Side-chain replacements in a minibinder against a CARD domain

The binder covers a largely helical face of a CARD domain-containing protein from Bilateria, where a nonpolar patch lies between charged side chains and next to the C-terminal tail. The starting design has 93 residues and meets this surface with its first two helices. All structures and binding effects described here are computed, and none has been measured.

Target sequence: MDEKHKELLELHRSKFVRAIDVDRIYSILKSADVLSDDDISTINSQTSKTAKVEKLLDILPSKGMLAFQNLCHALETTYPHLLTLMFLGGNHKNATVATLTI

Starting binder sequence: HEEEEEEEEEEEEREEEIESARDQIEAFIQLIILLKEFAKKEENGEELSEEEEEQLKFVLRLLIRISKMLKKYAKKFGDLFYEIVAEVFKKFQ

Structure prediction before any mutation:
């Protein structure tokens, strides 16, 4: 994952943790090959909704250069108000738009 | 006491929703700034590339989604919503 995208995820981490239900996005991230069955099992072993999102956010940076783009595509239909946060607090708005349209 | 805990939870939820309204207003403004960059190209007589056209469509789609959320906040918060809008706009002066 690009360092600029890691910074955006960390900047808004608490808002993701409060809002995301990982079950809503697993199928999208699995079909995009971002998460394996082993990854989903590791995330699901966490004891709370918020701990599952925390684990997801810990794993994603290691899942290749397309992980951020695929997360954002999953958020567009499920949590569009979280997708919009990617345009806050960074100097990378134009690069973020280019990433999300490809 | 159970009644006090319910009031605290309701107040926390309201504060989180107000924070969300601020974030969406700020995101709207940031996307408008990006939209103005495309408008500058048109003023200069420059054509958008196929990639830039897709980026413009994406920005417009997000602005529409945010506008729907802001409409809901305006109905829920009434005059407070417009105070929040004014507050966020000061960040961009």
């Amino acid at each position: 994952m690009d360092e600029k995208h890691k910074e955006l995820l960390e900047l808004h981490r608490s808002k993701f943790v409060r809002a995301i239900d990982v079950d809503r996005i697993y199928s999208i991230l699995k079909s995009a090959d971002v998460l394996s069955d082993d990854d989903i099992s590791t995330i699901n072993s966490q004891t709370s909704k918020t701990a599952k999102v925390e684990k997801l956010l810990d794993i994603l940076p290691s899942k290749g250069m397309l992980a951020f783009q695929n997360l954002c595509h999953a958020l567009e239909t499920t949590y569009p108000h979280l997708l919009t946060l990617m345009f806050l607090g960074g100097n990378h708005k134009n690069a973020t738009v280019a990433t999300l349209t490809i | 006491h159970e009644e006090e805990e319910e009031e605290e939870e309701e107040e926390e939820e309201r504060e989180e929703e107000i924070e969300s309204a601020r974030d969406q207003i700020e995101a709207f403004i940031q996307l408008i700034i990006l939209l103005k960059e495309f408008a500058k190209k048109e003023e200069n007589g420059e054509e958008l590339s196929e990639e830039e056209e897709e980026q413009l469509k994406f920005v417009l789609r997000l602005l529409i989604r945010i506008s729907k959320m802001l409409k809901k906040y305006a109905k829920k918060f009434g005059d407070l919503f417009y105070e929040i809008v004014a507050e966020v706009f000061k960040k961009f002066q």

Each mutant is made from the working design, the best so far, and compared with it. Replacements are always in the binder.

In the Q55->Y mutant, the predicted interaction with the target is greatly weakened. Q55, in helix 2, lies against V97, A98 and T101 of the target's tail. The bulkier ring may not fit there, but the mutant has no reliably placed complex to inspect. The starting design is retained.

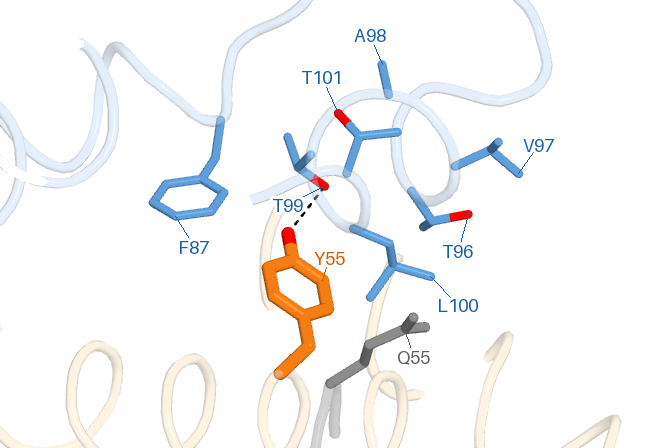
Q55->Y near target V97, A98 and T101, with the old side chain gray, the new one orange and target residues blue. Only one of the repeated predictions is pictured each time, with dashes for its possible hydrogen bonds; only those that persist from model to model count as bonds in the text.

Predicted affinity following V59->Y and R65->N, both in helix 2, turns out far lower. V59 rests on target V97, while R65 only grazes target E76 and P80. The model finds no dependable binding arrangement, so the loss cannot be traced to either replacement, and both are dropped.

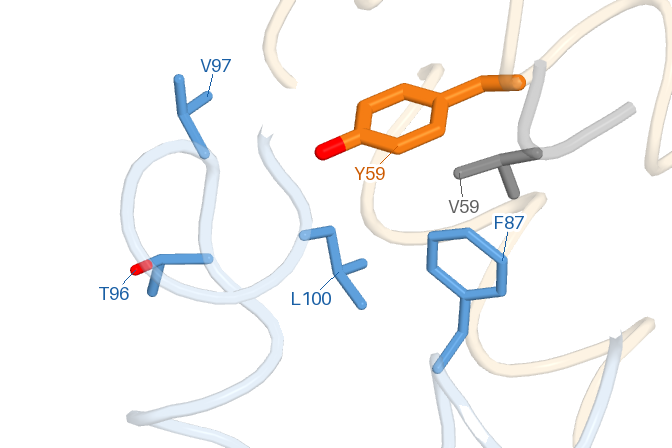
V59->Y near target F87, V97 and L100.

The mutant with Q24->H and F58->Y is predicted to be a stronger binder and becomes the working design. In helix 1, Q24 hydrogen-bonds to target T84 and the H81 backbone, whereas H24 bonds to and packs against H81. In helix 2, the ring at 58 keeps target L100 but trades F87 and T101 for E76 and I102, a more polar setting that may suit a hydroxyl. The binder shifts, moving helix 1 contacts from target L88 toward L85 and H81. Neither replacement can be credited alone.

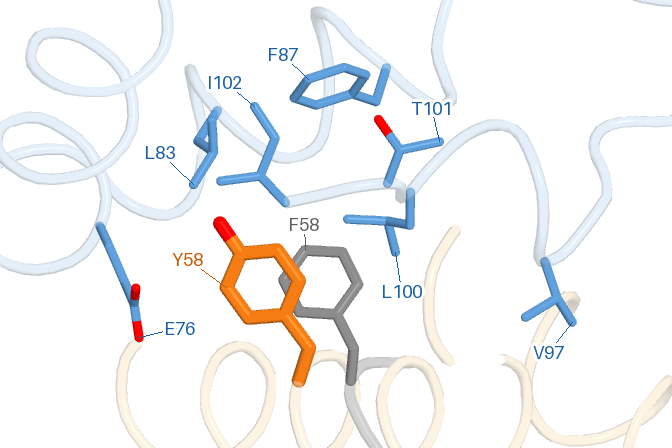
F58->Y near target E76, F87, L100 and I102.

The form with L34->A and E52->L is expected to grip the target less tightly and is discarded. L34, in helix 1, covers target L88 and V97, which alanine scarcely reaches. In helix 2, E52 brushes V97, and leucine makes no lasting contact. Lost nonpolar packing is a plausible cause, although the two effects are not separated.

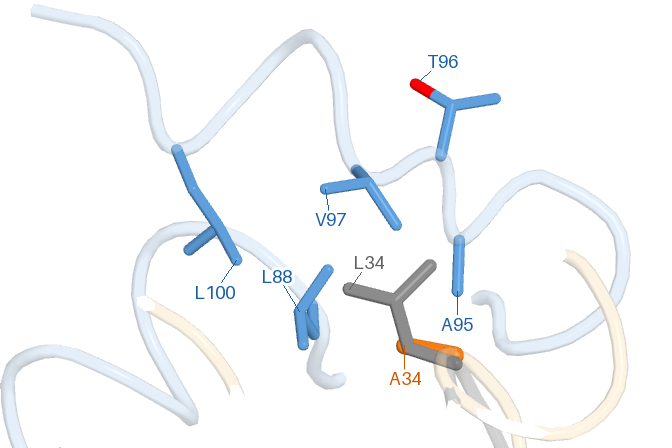
L34->A near target L88 and V97.

With S20->N and R65->A, the modelled interaction is greatly weakened, and the pair is dropped. In helix 1, S20 only skims target H81, while N20 hydrogen-bonds to target R18. Shortening R65 keeps target P80 but gives up T77. The binder shifts, with helix 2 gaining target L83 and F87 and helix 1 leaving L85. The new bond evidently does not offset the other changes.

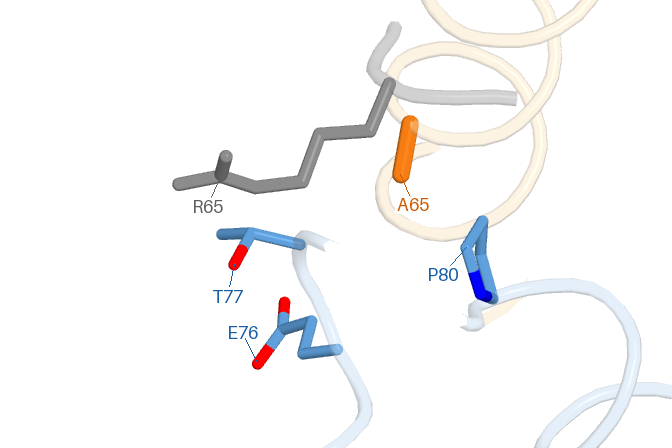
R65->A near target E76, T77 and P80.

Computed affinity after E13->D and D23->E, both in helix 1, is far lower, so neither is kept. Position 13 has no persistent target contact with either acid. D23 forms a salt bridge with target K15 and packs against K15 and L85, whereas the longer glutamate pairs with R18 instead. This suggests that reach matters at 23 even when charge is conserved.

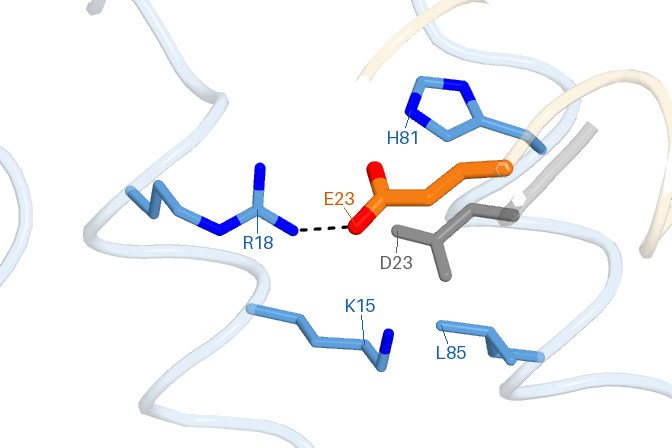
D23->E near target K15, R18 and L85.

The mutant carrying A27->V and Y58->F is a much weaker binder in the prediction and is set aside. V27, in helix 1, touches target H81, T84 and L85 just as alanine does. Without its hydroxyl, the ring at 58 leaves target E76, L100 and I102 for L83 and F87, and other helix 1 residues lose L85 and L88. Crowding by the branched valine or relocation of the ring could be responsible.

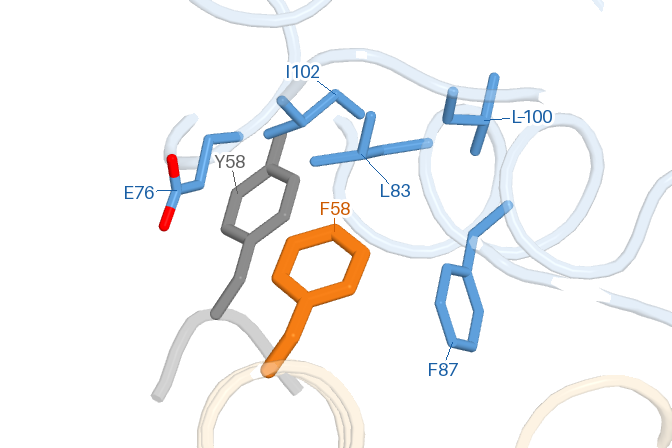
Y58->F near target E76, L83, F87 and L100.

The I66->N form is predicted to hold the target far less tightly and is not kept. I66, in helix 2, sits on target P80 and H81. Asparagine keeps P80 and hydrogen-bonds to target T84 but loses H81, and the binder moves toward F87 and away from L85. Burying an amide costs it bonds to water, and the new bond probably cannot repay that and the lost nonpolar packing.

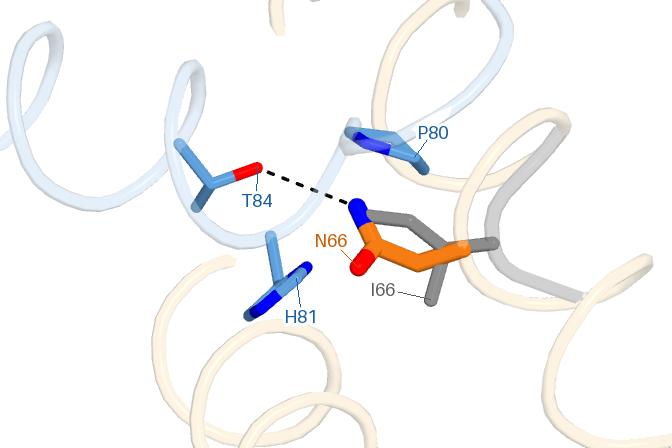
I66->N near target P80, H81 and T84.

In the mutant with L31->F and Y58->F, the computed interaction is weakened, and the working design stands. L31, in helix 1, packs against target T84, while phenylalanine only grazes L88. F58 keeps target L100 but exchanges E76 and I102 for L83, and the binder shifts. Both mutants that restore F58 fare worse, which is consistent with a preference for tyrosine, although each carries another replacement.

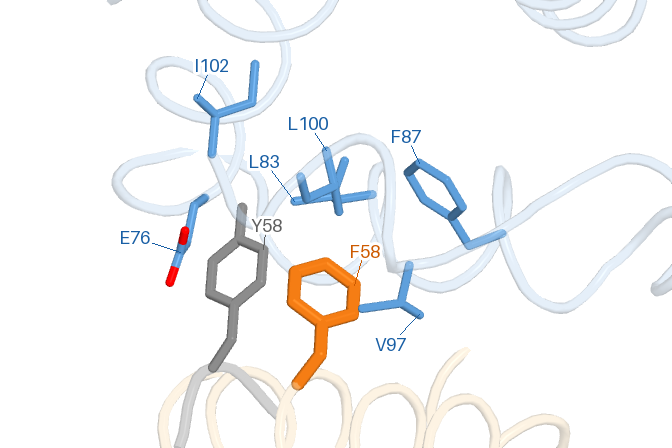
Y58->F near target E76, L83, L100 and I102.

Predicted affinity following E16->R comes out lower, and the mutant is discarded. Neither side chain at this helix 1 position touches the target consistently, so the contacts do not explain the effect of reversing the charge.

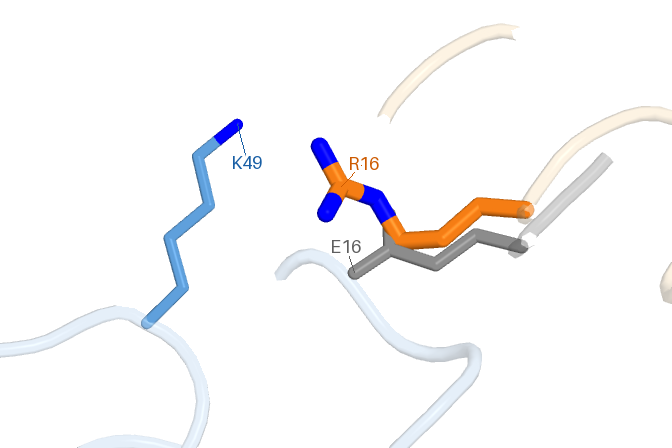
E16->R near target K49.

The mutant combining E16->R with H24->T is modelled as a stronger binder and becomes the working design. R16 just brushes target R18. T24 still packs against target H81 but lacks the histidine's hydrogen bond. Binder S20 now bonds to H81, R65 forms a salt bridge with target E76, and M69 reaches target P80. Since E16->R alone is unfavorable, the gain points to threonine, whose smaller size may let neighboring residues settle closer.

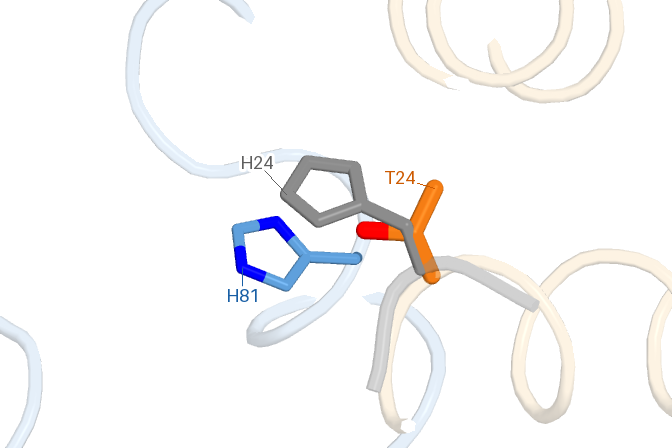
H24->T beside target H81.

The form with L62->Q and R65->Q, both in helix 2, is expected to grip much less tightly and is dropped. L62 rests on target P80, whereas glutamine hydrogen-bonds to the P80 backbone and to T84. Q65 keeps P80 but loses target T77 and the E76 salt bridge, and binder E19 loses its bridge to target K15. As at 66, new hydrogen bonds appear to be poor compensation, here for both packing and charge pairing.

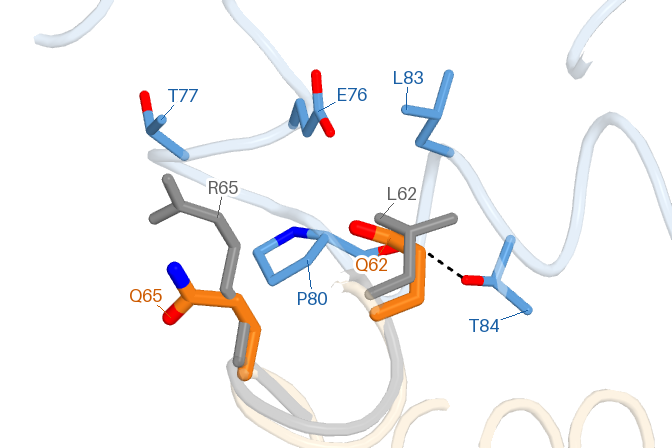
L62->Q and R65->Q near target E76, T77, P80 and T84.

In the S20->N mutant, the predicted interaction is strengthened, and the replacement joins the working design. Serine hydrogen-bonds to target H81, while the longer asparagine bonds to the backbone of target A19 and packs against A19 and H81. The binder shifts, giving up contacts with L85 and L88, as R16 reaches A19 and E13 pairs with target K49, albeit close to the like-charged D21. The earlier loss with N20 may therefore reflect the accompanying R65->A or the different residues then at 16 and 24.

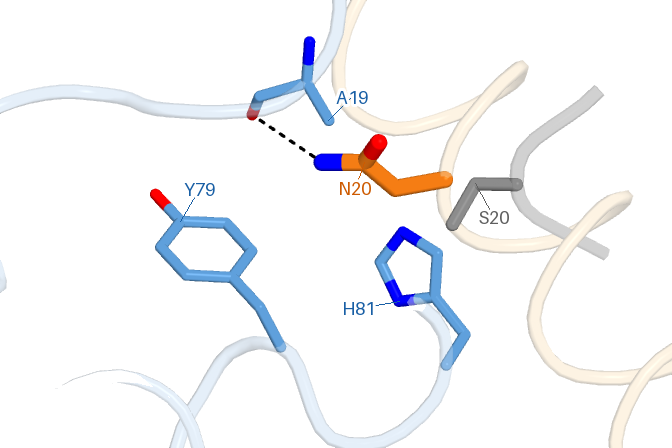
S20->N near target A19, Y79 and H81.

Computed affinity following E13->D is essentially unchanged, so E13 stays. The shorter acid keeps the salt bridge to target K49 and no longer lies close to D21, while binder E51 gains a hydrogen bond to target N94. Either acid appears adequate here.

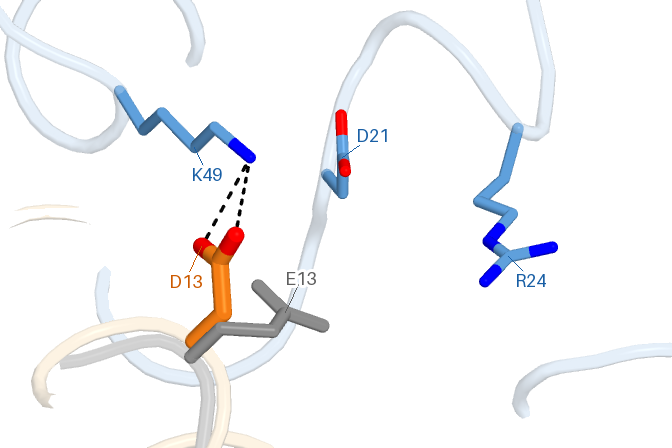
E13->D near target D21, R24 and K49.

The R61->H mutant is predicted to be about as effective a binder, and R61 is retained. In helix 2, arginine forms a salt bridge with target E76, which histidine hardly reaches. That bridge seems dispensable, perhaps because binder R65 also pairs with E76.

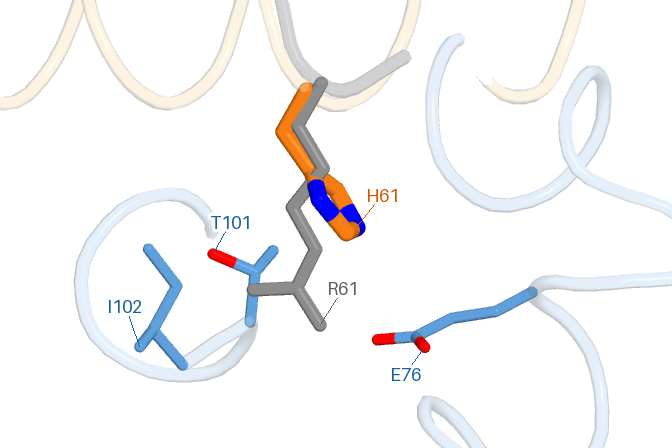
R61->H near target E76, T101 and I102.

The N20->A form grips the target less tightly in the model and is not adopted. Alanine cannot hydrogen-bond to the backbone of target A19 and makes only marginal contact with H81. Helix 1 returns to target L85, losing the contacts of E13 with K49 and of R16 with A19. This reversal supports the inference that asparagine holds that part of the helix in place.

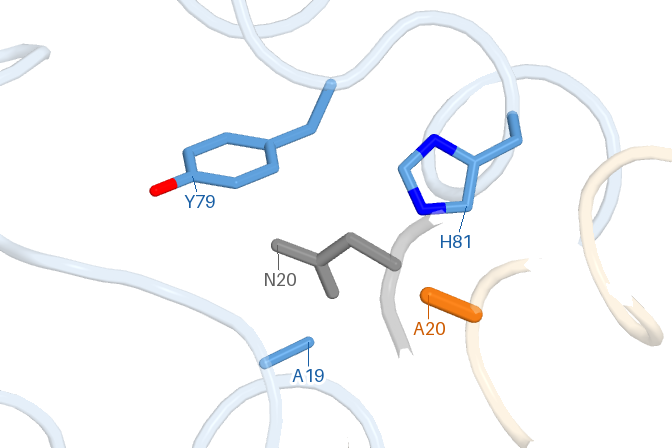
N20->A near target A19, Y79 and H81.

The best design overall differs from the start by E16->R, S20->N, Q24->T and F58->Y. It is predicted to bind far better than the starting design, with a confidently modelled interface.

Final binder sequence: HEEEEEEEEEEEEREREIENARDTIEAFIQLIILLKEFAKKEENGEELSEEEEEQLKYVLRLLIRISKMLKKYAKKFGDLFYEIVAEVFKKFQ

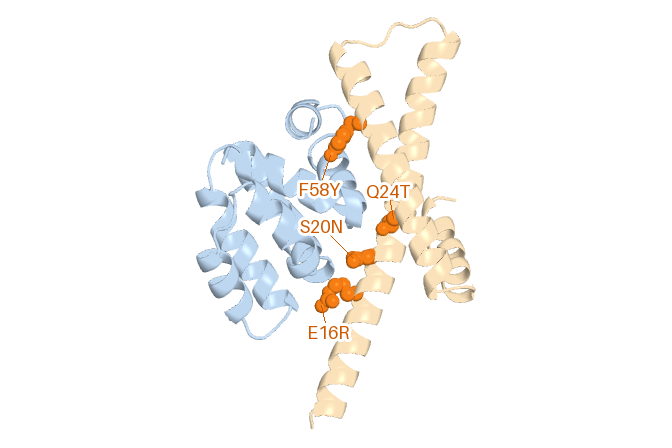
The whole final complex, with the target pale blue, the binder pale orange and side chains that differ from the start as orange spheres.

For this target, the predictions favor a nonpolar center with polar and charged contacts around it. On helix 1, the clearest preferences are asparagine at 20, reaching the backbone of target A19, and threonine over histidine at 24, hydrogen-bonded to target H81 in the final complex. On helix 2, isoleucine is favored over asparagine at 66, against target P80.

Evidence from paired replacements is less direct. It supports binder A27, L31 and L62 around target H81, L83 and T84, and L34, Y58 and V59 against target F87. It also supports D23 opposite target K15 and R65 opposite target E76. Position 13 accepts either acid facing target K49, position 61 tolerates histidine, and R16 has no demonstrated benefit of its own.

The predictions disfavor tyrosine at 55 and alanine at 20 and, less certainly, added bulk at 27, 31 or 59, a longer acid at 23 and shorter side chains at 34 or 65. They also argue against exchanging nonpolar packing at 62 or 66 for an amide, even one that gains hydrogen bonds.